# Minibinder designs against Fic

The target was the bacterial cell filamentation protein Fic.

Target sequence: MLWALNHVAVANISAFGGRFRQEPIYVGDHKPPHFREVADWMDRFISTVQENWYIWTPTELAAYGLWRLNWIHPFVEGNGRTARATCYYLLCVRSGALLPGRKILPERIREDRMGYEHSLRAADEAWENGHLDFTEMEDYLAALVQAQLDDDGLPFLGADSSYPIE

Starting binder: MLLSNEEHFIANMAFLAAAAESGGGMSEDGLERFLEKFEDYLSDEQKRLFREMFRKMARYLADDDDDDDDYDDR

Folding the sequences together gives this model.
Amino acid sequence: MLWALNHVAVANISAFGGRFRQEPIYVGDHKPPHFREVADWMDRFISTVQENWYIWTPTELAAYGLWRLNWIHPFVEGNGRTARATCYYLLCVRSGALLPGRKILPERIREDRMGYEHSLRAADEAWENGHLDFTEMEDYLAALVQAQLDDDGLPFLGADSSYPIE
Amino acid sequence: MLLSNEEHFIANMAFLAAAAESGGGMSEDGLERFLEKFEDYLSDEQKRLFREMFRKMARYLADDDDDDDDYDDR
Repeated sequence: MLWALNHVAVANISAFGGRFRQEPIYVGDHKPPHFREVADWMDRFISTVQENWYIWTPTELAAYGLWRLNWIHPFVEGNGRTARATCYYLLCVRSGALLPGRKILPERIREDRMGYEHSLRAADEAWENGHLDFTEMEDYLAALVQAQLDDDGLPFLGADSSYPIE
Repeated sequence: MLLSNEEHFIANMAFLAAAAESGGGMSEDGLERFLEKFEDYLSDEQKRLFREMFRKMARYLADDDDDDDDYDDR
């Protein structure tokens, strides 16, 4: 059942042009999986999200998605923004609502690159040592999510009770 | 048969990947064609959430296409 849905998801990604990379690459100091392993790693990514959907919090799911997609680096281009958009999508879907706030999480990650890069390296290092540990990414995202929610409370014309606001 | 939230996420991850690879050029028409692929699997509420999320992210996806692909080398 879950395996059939994993195949559908992977097939849909491929159907948008077979866009998995076909070359080895380096991403800074990180060496992603060999391009022949990308499809298998994407299957594992989807399975892990499905298996932990009700075990992990929305922030844990989002942190895993952000880190693992960057670690796999599956596409020719757009890996960073895809990972950040997926992170935000996971957070919203798992929370059951579109998070309020005008400056959204992907934009906030873009503005705090040091915290982001540190969090990626921490999870990479844990993985190299045989541990799945993205706690630093989770803490980093939690702070940015709180910042997004706090902006929704700021007074301005959109906050007037006469106007609907997100 | 409607998709679960996990299945909805997986389908929309494929959409987000395609949008990112196109340099954020996917239009509202492209969004609707993508959603039509999953017409029998998505509720009206799931489609609405995805449209709202896409519109919120649209400037982000369009504004920063090539720089994000390589920024860790910078």

Every structure and effect reported here comes from computational prediction rather than measurement.

## Design 1

With F50->L + D68->G + Y71->G, the binder was predicted to grip more loosely than its parent, the starting binder. F50 had rested on target Y89, while D68 and Y71 made little contact. The variant had no reliable pose, so the cause stayed unresolved.

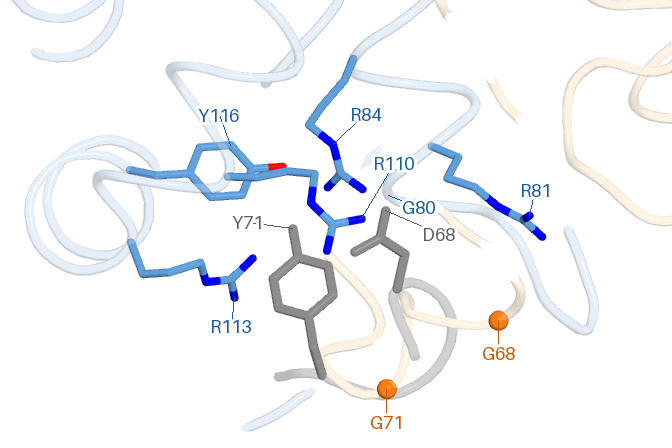
Y71->G and D68->G near target G80, R81 and R84, with old side chains gray, new ones orange and target residues blue. Throughout, dashed lines are the polar contacts of just the one model drawn; the description keeps to bonds found in a majority of the models.

## Design 2

K56->P weakened predicted binding. K56 had lain against target L98 and I104 and hydrogen-bonded to the backbone of target L99 and G101. Proline cannot donate those bonds and probably disrupted helix 3, although no dependable pose emerged.

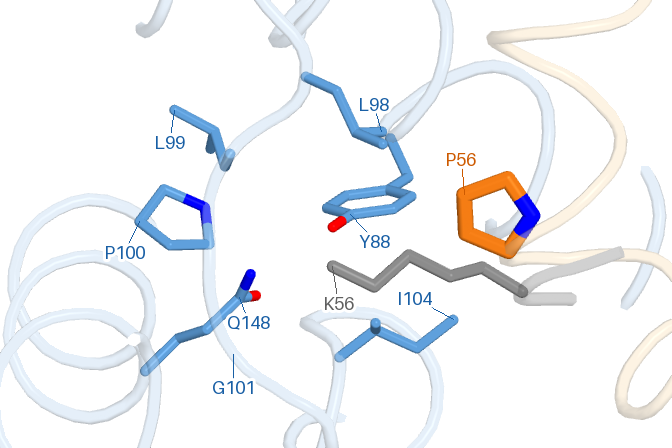
K56->P beside target L98, L99, G101 and I104.

## Design 3

Given E7->N + F9->Q + M57->E, the variant was expected to fall short of the parent. F9 had sat among target V49, W53, Y89 and L90, M57 against target A85, Y88 and I104, and E7 on target L5. The pose became uncertain, plausibly because polar side chains now faced hydrophobic patches.

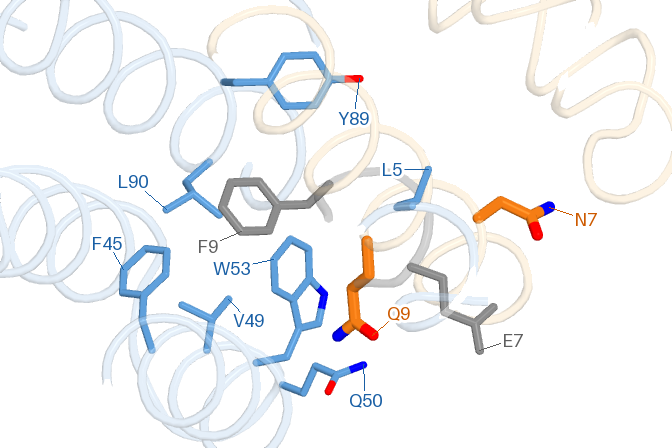
F9->Q and E7->N near target L5, V49, W53 and Y89.

## Design 4

M13->F + L16->I + G25->S far outperformed the parent in the prediction and became the new parent. In helix 1, F13 kept methionine's contacts with target F45, I46 and T86 and also reached target I13, M42 and L69. I16 stayed on target Y89, and S25 made no steady contact. The ring probably filled its hydrophobic pocket better, though it was never tested alone.

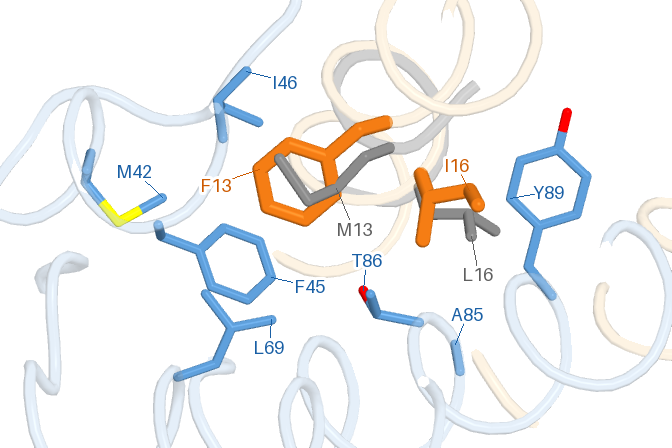
M13->F and L16->I among target M42, F45, I46, L69 and Y89.

## Design 5

Once A14->L was made, the modelled grip was far looser than the parent's. A14 had sat against target N12 and F16 from helix 1. Leucine left no trustworthy pose, suggesting that a bulky branched side chain fitted poorly there.

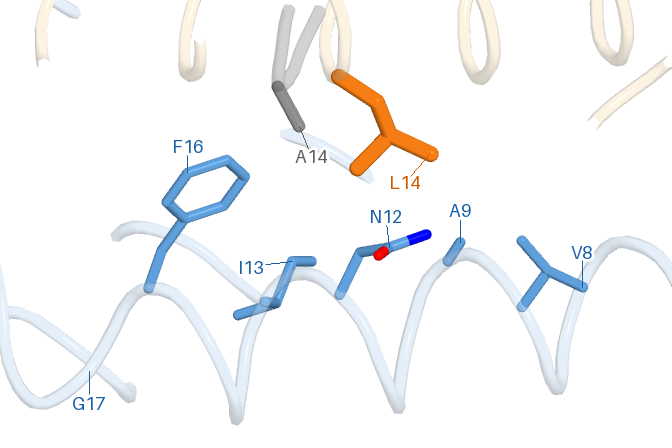
A14->L beside target N12, I13 and F16.

## Design 6

F38->K + Y60->L + Y71->M greatly weakened predicted binding and left the pose unsettled. F38 had touched target V8 and N12. Y60 had hydrogen-bonded to target R84, and Y71 to target D124 while lying against target V27, H30 and L120. Losing any of these rings could have contributed.

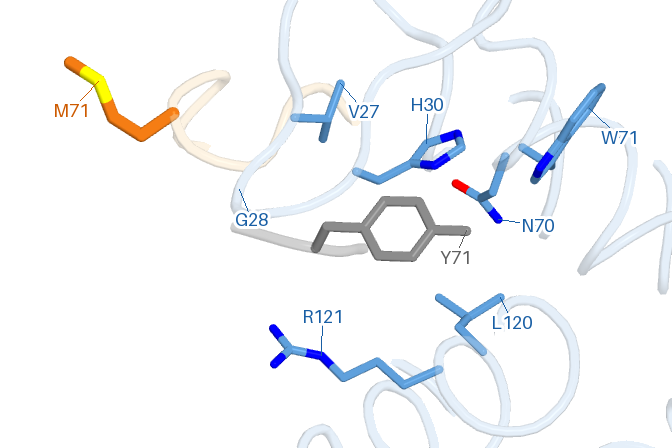
Y71->M, laid onto the parent's pose, near target V27, H30 and L120.

## Design 7

Given A14->I + A20->S + E21->D, the variant was expected to fall far short of the parent. I14 touched target A9 and N12 but lost target F16. S20 traded alanine's packing and backbone hydrogen bond with target R81 for a hydrogen bond to target T82. D21 formed a salt bridge with target R19. Design 5 made the branched residue at position 14 a suspect.

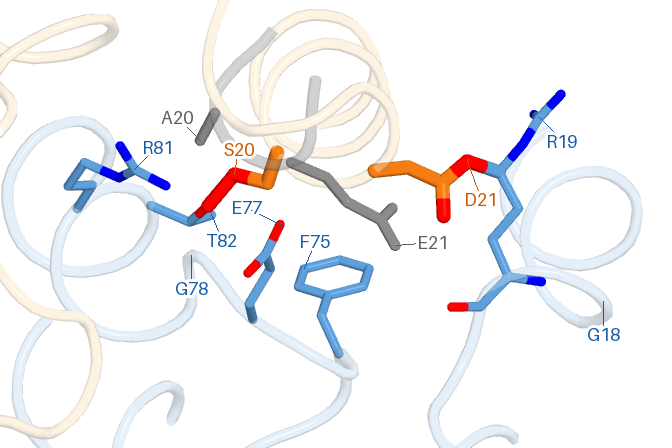
E21->D and A20->S near target R19, R81 and T82.

## Design 8

S4->V roughly matched the parent in predicted binding and was not kept. In the N-terminal loop, serine had grazed target Y54, whereas valine rested on target V93. Binder N5 lost its own contact with that residue, so the exchange may have cancelled out.

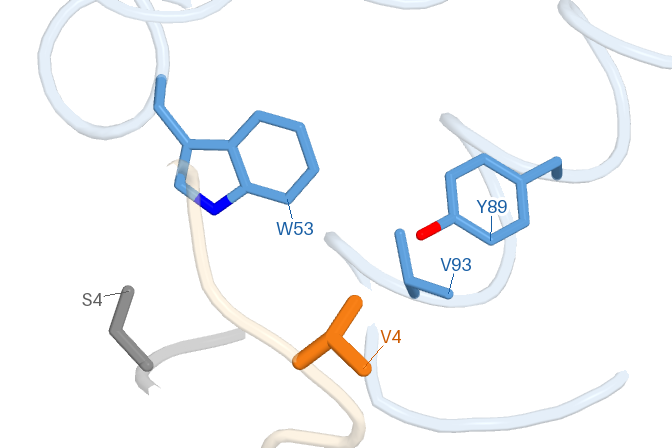
S4->V near target W53, Y89 and V93, with the old binder laid onto the new pose.

## Design 9

With N5->G + E6->P + L49->F, the binder was predicted to grip more tightly, and it became the parent. G5 gave up target V93. P6, at the start of helix 1 where proline is well tolerated, added target Q50 and Y54 to the existing W53 contact. In helix 3, F49 extended leucine's hold on target V93 and L98 to C92 and A97. Either broader contact could have helped.

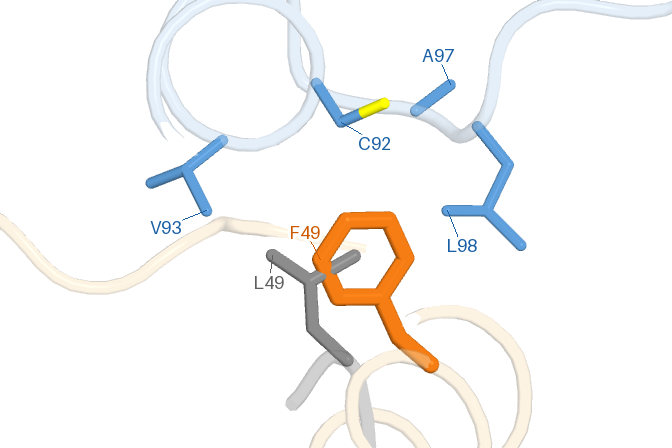
L49->F against target C92, V93, A97 and L98.

## Design 10

F9->T + I16->L + F49->L sharply weakened predicted binding, and no convincing pose remained. The leucines restored residues that had docked in earlier designs, which cast more suspicion on T9. Threonine probably could not fill the space F9 had occupied among target F45, V49, W53, Y89 and L90.

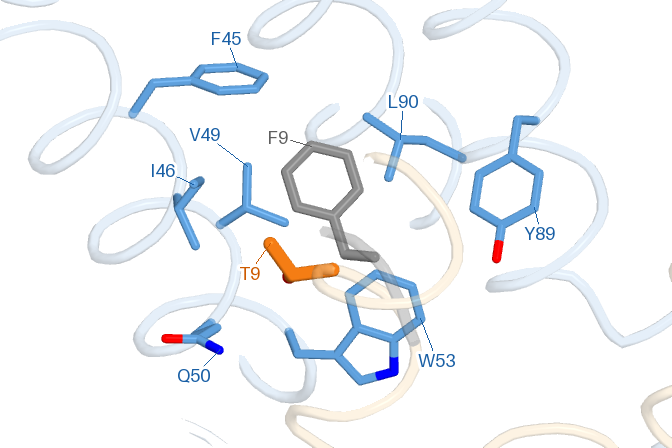
F9->T among target F45, V49, W53, Y89 and L90.

## Design 11

Given R59->S, the variant was expected to bind less well than the parent. Arginine had reached from helix 3 to form a salt bridge with target E107. The short, neutral serine made no steady contact, and losing that charge pair was the likely cost.

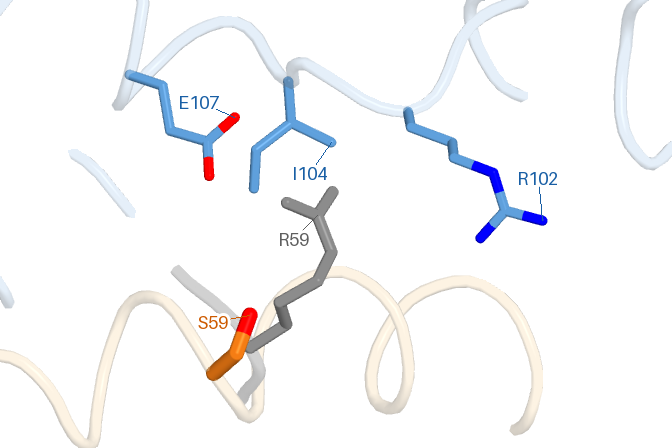
R59->S near target R102, I104 and E107.

## Design 12

F13->H + E21->F + R59->M fell far below the parent in the prediction. The more polar H13 kept target I46 but lost M42, F45 and L69. F21 exchanged a salt bridge with target R19 for packing on target F16, R19 and F75, and M59 lost the bridge to target E107. The poorly filled pocket and missing charge pairs may all have mattered.

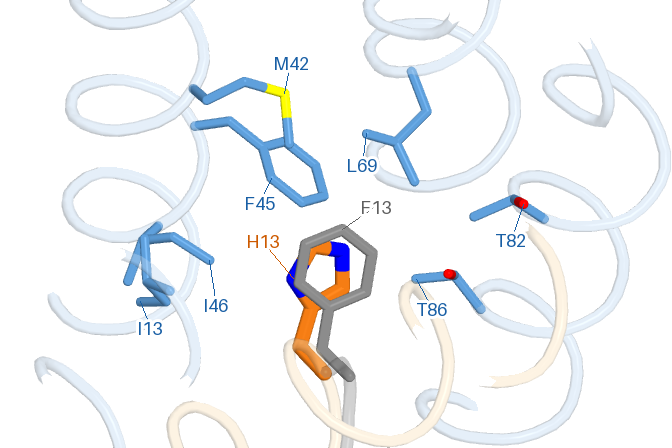
F13->H among target M42, F45, I46 and L69.

## Design 13

Once I10->P + K56->E + D68->G were made, the modelled grip was far looser. P10 kept target I46 but left V8 and A9, and may have strained helix 1. E56 only grazed target I104, on which lysine had packed. G68 lost a salt bridge to target R81 and hydrogen bonds to target G78 and G80. The effects could not be separated.

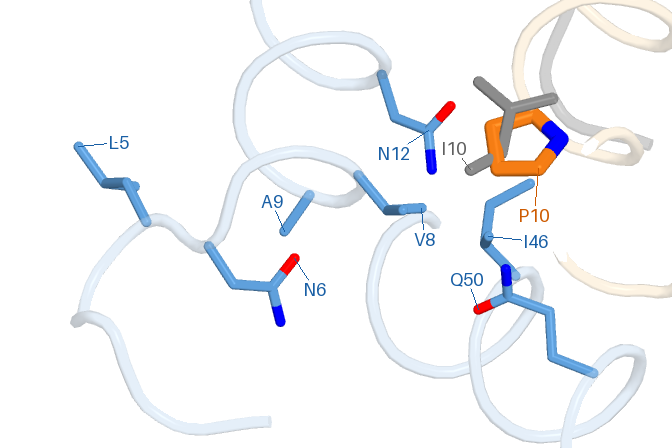
I10->P near target V8, A9, I46 and Q50.

## Design 14

S4->V strengthened predicted binding and was carried forward. Serine had only brushed target W53 and V93, whereas V4 packed on the latter and made a backbone hydrogen bond with the former. Binder L2 also reached target G96. Unlike in design 8, the parent now had G5, which may have left target V93 free for valine.

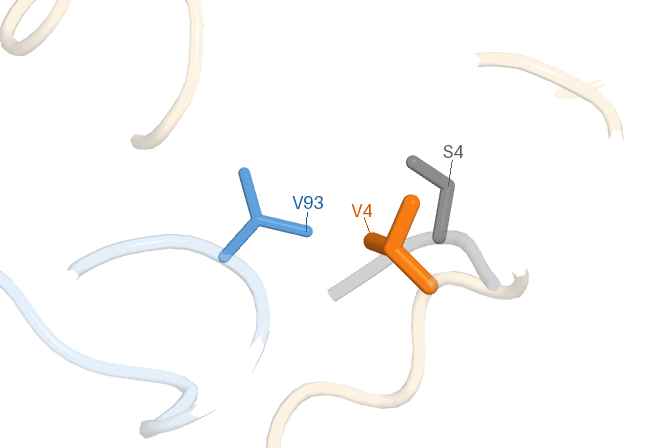
S4->V beside target V93.

## Design 15

Given I10->R + A17->G + Y71->F, the variant was expected to roughly equal the parent, which was retained. R10 kept target I46 and added a salt bridge to target D43, while G17 lost target F75. F71 stayed on target V27, N70 and L120 but lacked tyrosine's hydrogen bond to target D124. Gains and losses may have balanced.

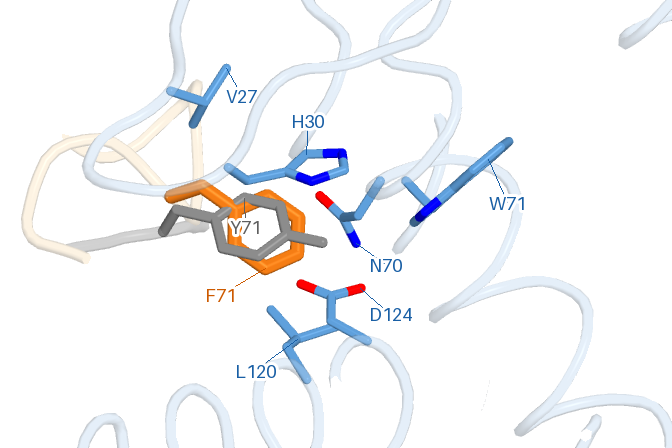
Y71->F among target V27, N70, L120 and D124.

## Design 16

M1->H + L2->V + L61->F outperformed the parent in the prediction and replaced it. Where methionine had made little contact, H1 hydrogen-bonded to the backbone of target S95. V2 turned leucine's packing on target G96 into a backbone-to-backbone hydrogen bond. In helix 3, F61 added target A85 to the R81 contact. A better-anchored N-terminus, the larger ring, or both could explain the gain.

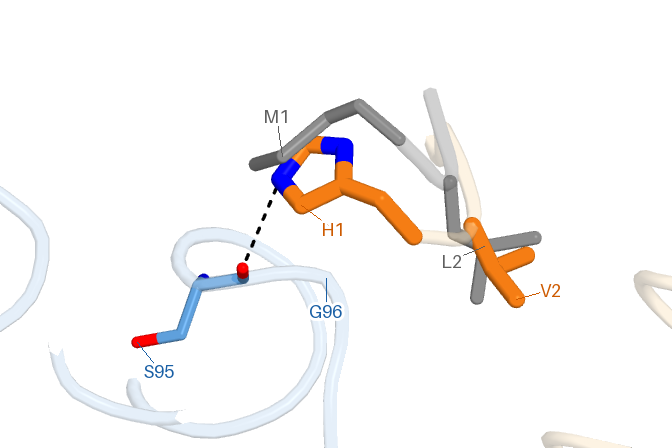
M1->H and L2->V beside target S95 and G96.

## Design 17

With A14->E + M53->L + D64->L, the predicted grip was about as tight as the parent's, and the replacements were dropped. E14 lay against target F16, which alanine had only grazed, so position 14 could accept a longer, flexible polar residue. L53 kept target Y88, Y89 and L98 while swapping V93 for C92. L64 packed on target R81 in place of a salt bridge.

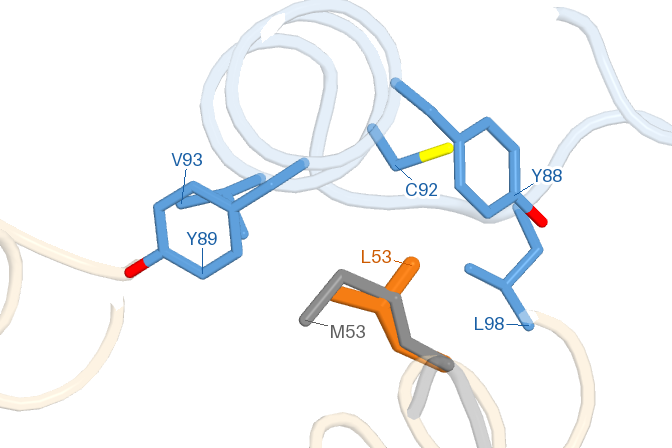
M53->L among target Y88, Y89, C92, V93 and L98.

## Design 18

E7->R + E52->W + D65->N greatly weakened predicted binding. Positions 7 and 65 made little or no contact before or after, and W52 rested on target L98 as glutamate had. Binder M53 lost that same leucine, perhaps crowded by tryptophan, but the contacts did not explain so large a drop.

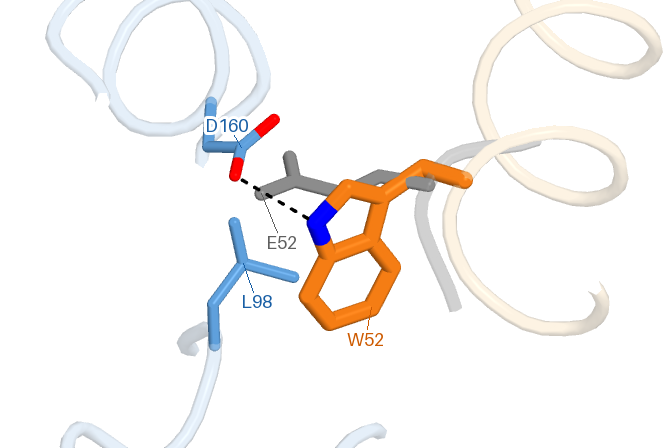
E52->W near target L98 and D160.

## Design 19

Given P6->A + F49->Y + D65->S, the variant was expected to fall far short of the parent. P6 had fitted against target Q50, W53 and Y54, and F49 against target C92, V93 and L98, while D65 hardly touched the target. Lost proline packing or a hydroxyl on a nonpolar patch might have been responsible, but the pose was too uncertain to tell.

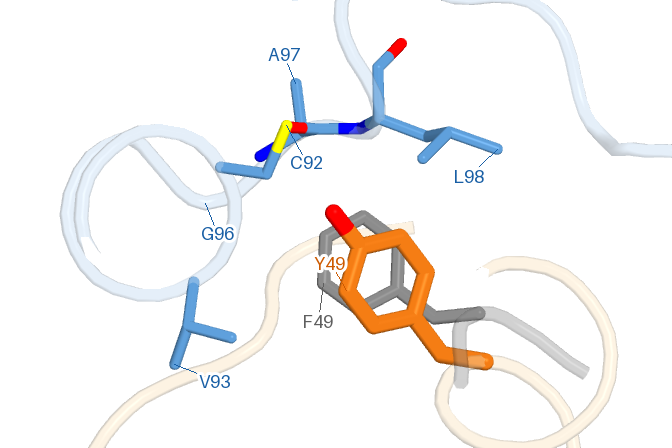
F49->Y against target C92, V93, A97 and L98.

## Final sequence

Design 16 was the best overall, with a confidently modelled interface and far stronger predicted binding than the starting binder. It combined the replacements from designs 4, 9, 14 and 16.

Final binder: HVLVGPEHFIANFAFIAAAAESGGSMSEDGLERFLEKFEDYLSDEQKRFFREMFRKMARYFADDDDDDDDYDDR

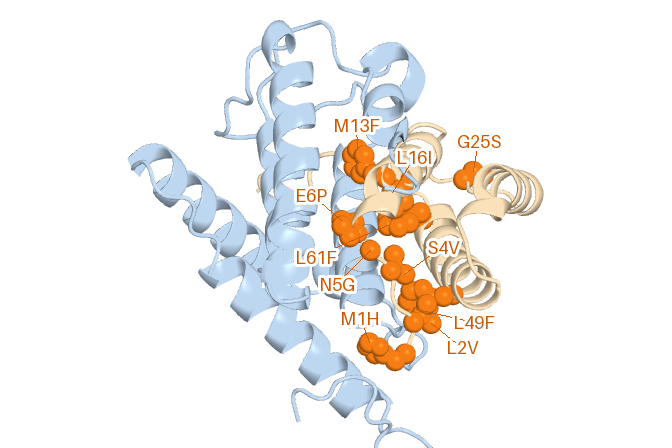
The final complex, with the target pale blue, the binder pale orange and side chains that differ from the start as orange spheres.

## What the predictions favored

The predictions favored a hydrophobic core built from binder helices 1 and 3, though most evidence came from combined replacements. Phenylalanine suited position 9, against target V49, W53 and Y89, and position 13, against target M42, F45 and L69. F49, M53, M57 and F61 covered the target surface from R81 to L98, with leucine tolerated at 53.

At the edges, the best design used H1 and V2 to bond to the target backbone at S95 and G96, and P6 against target W53. V4 helped in the parent that carried G5, P6 and F49. Lysine at 56, arginine at 59 and an aromatic ring at 71 looked worth keeping, while the acidic tail paired with target R81, R84 and R113.

Taken singly, leucine at 14, proline at 56 and serine at 59 were disfavored. Polar residues at 9, 13 or 57, proline at 10 and tyrosine at 49 appeared only in combinations predicted to bind worse, and are best avoided until tested alone.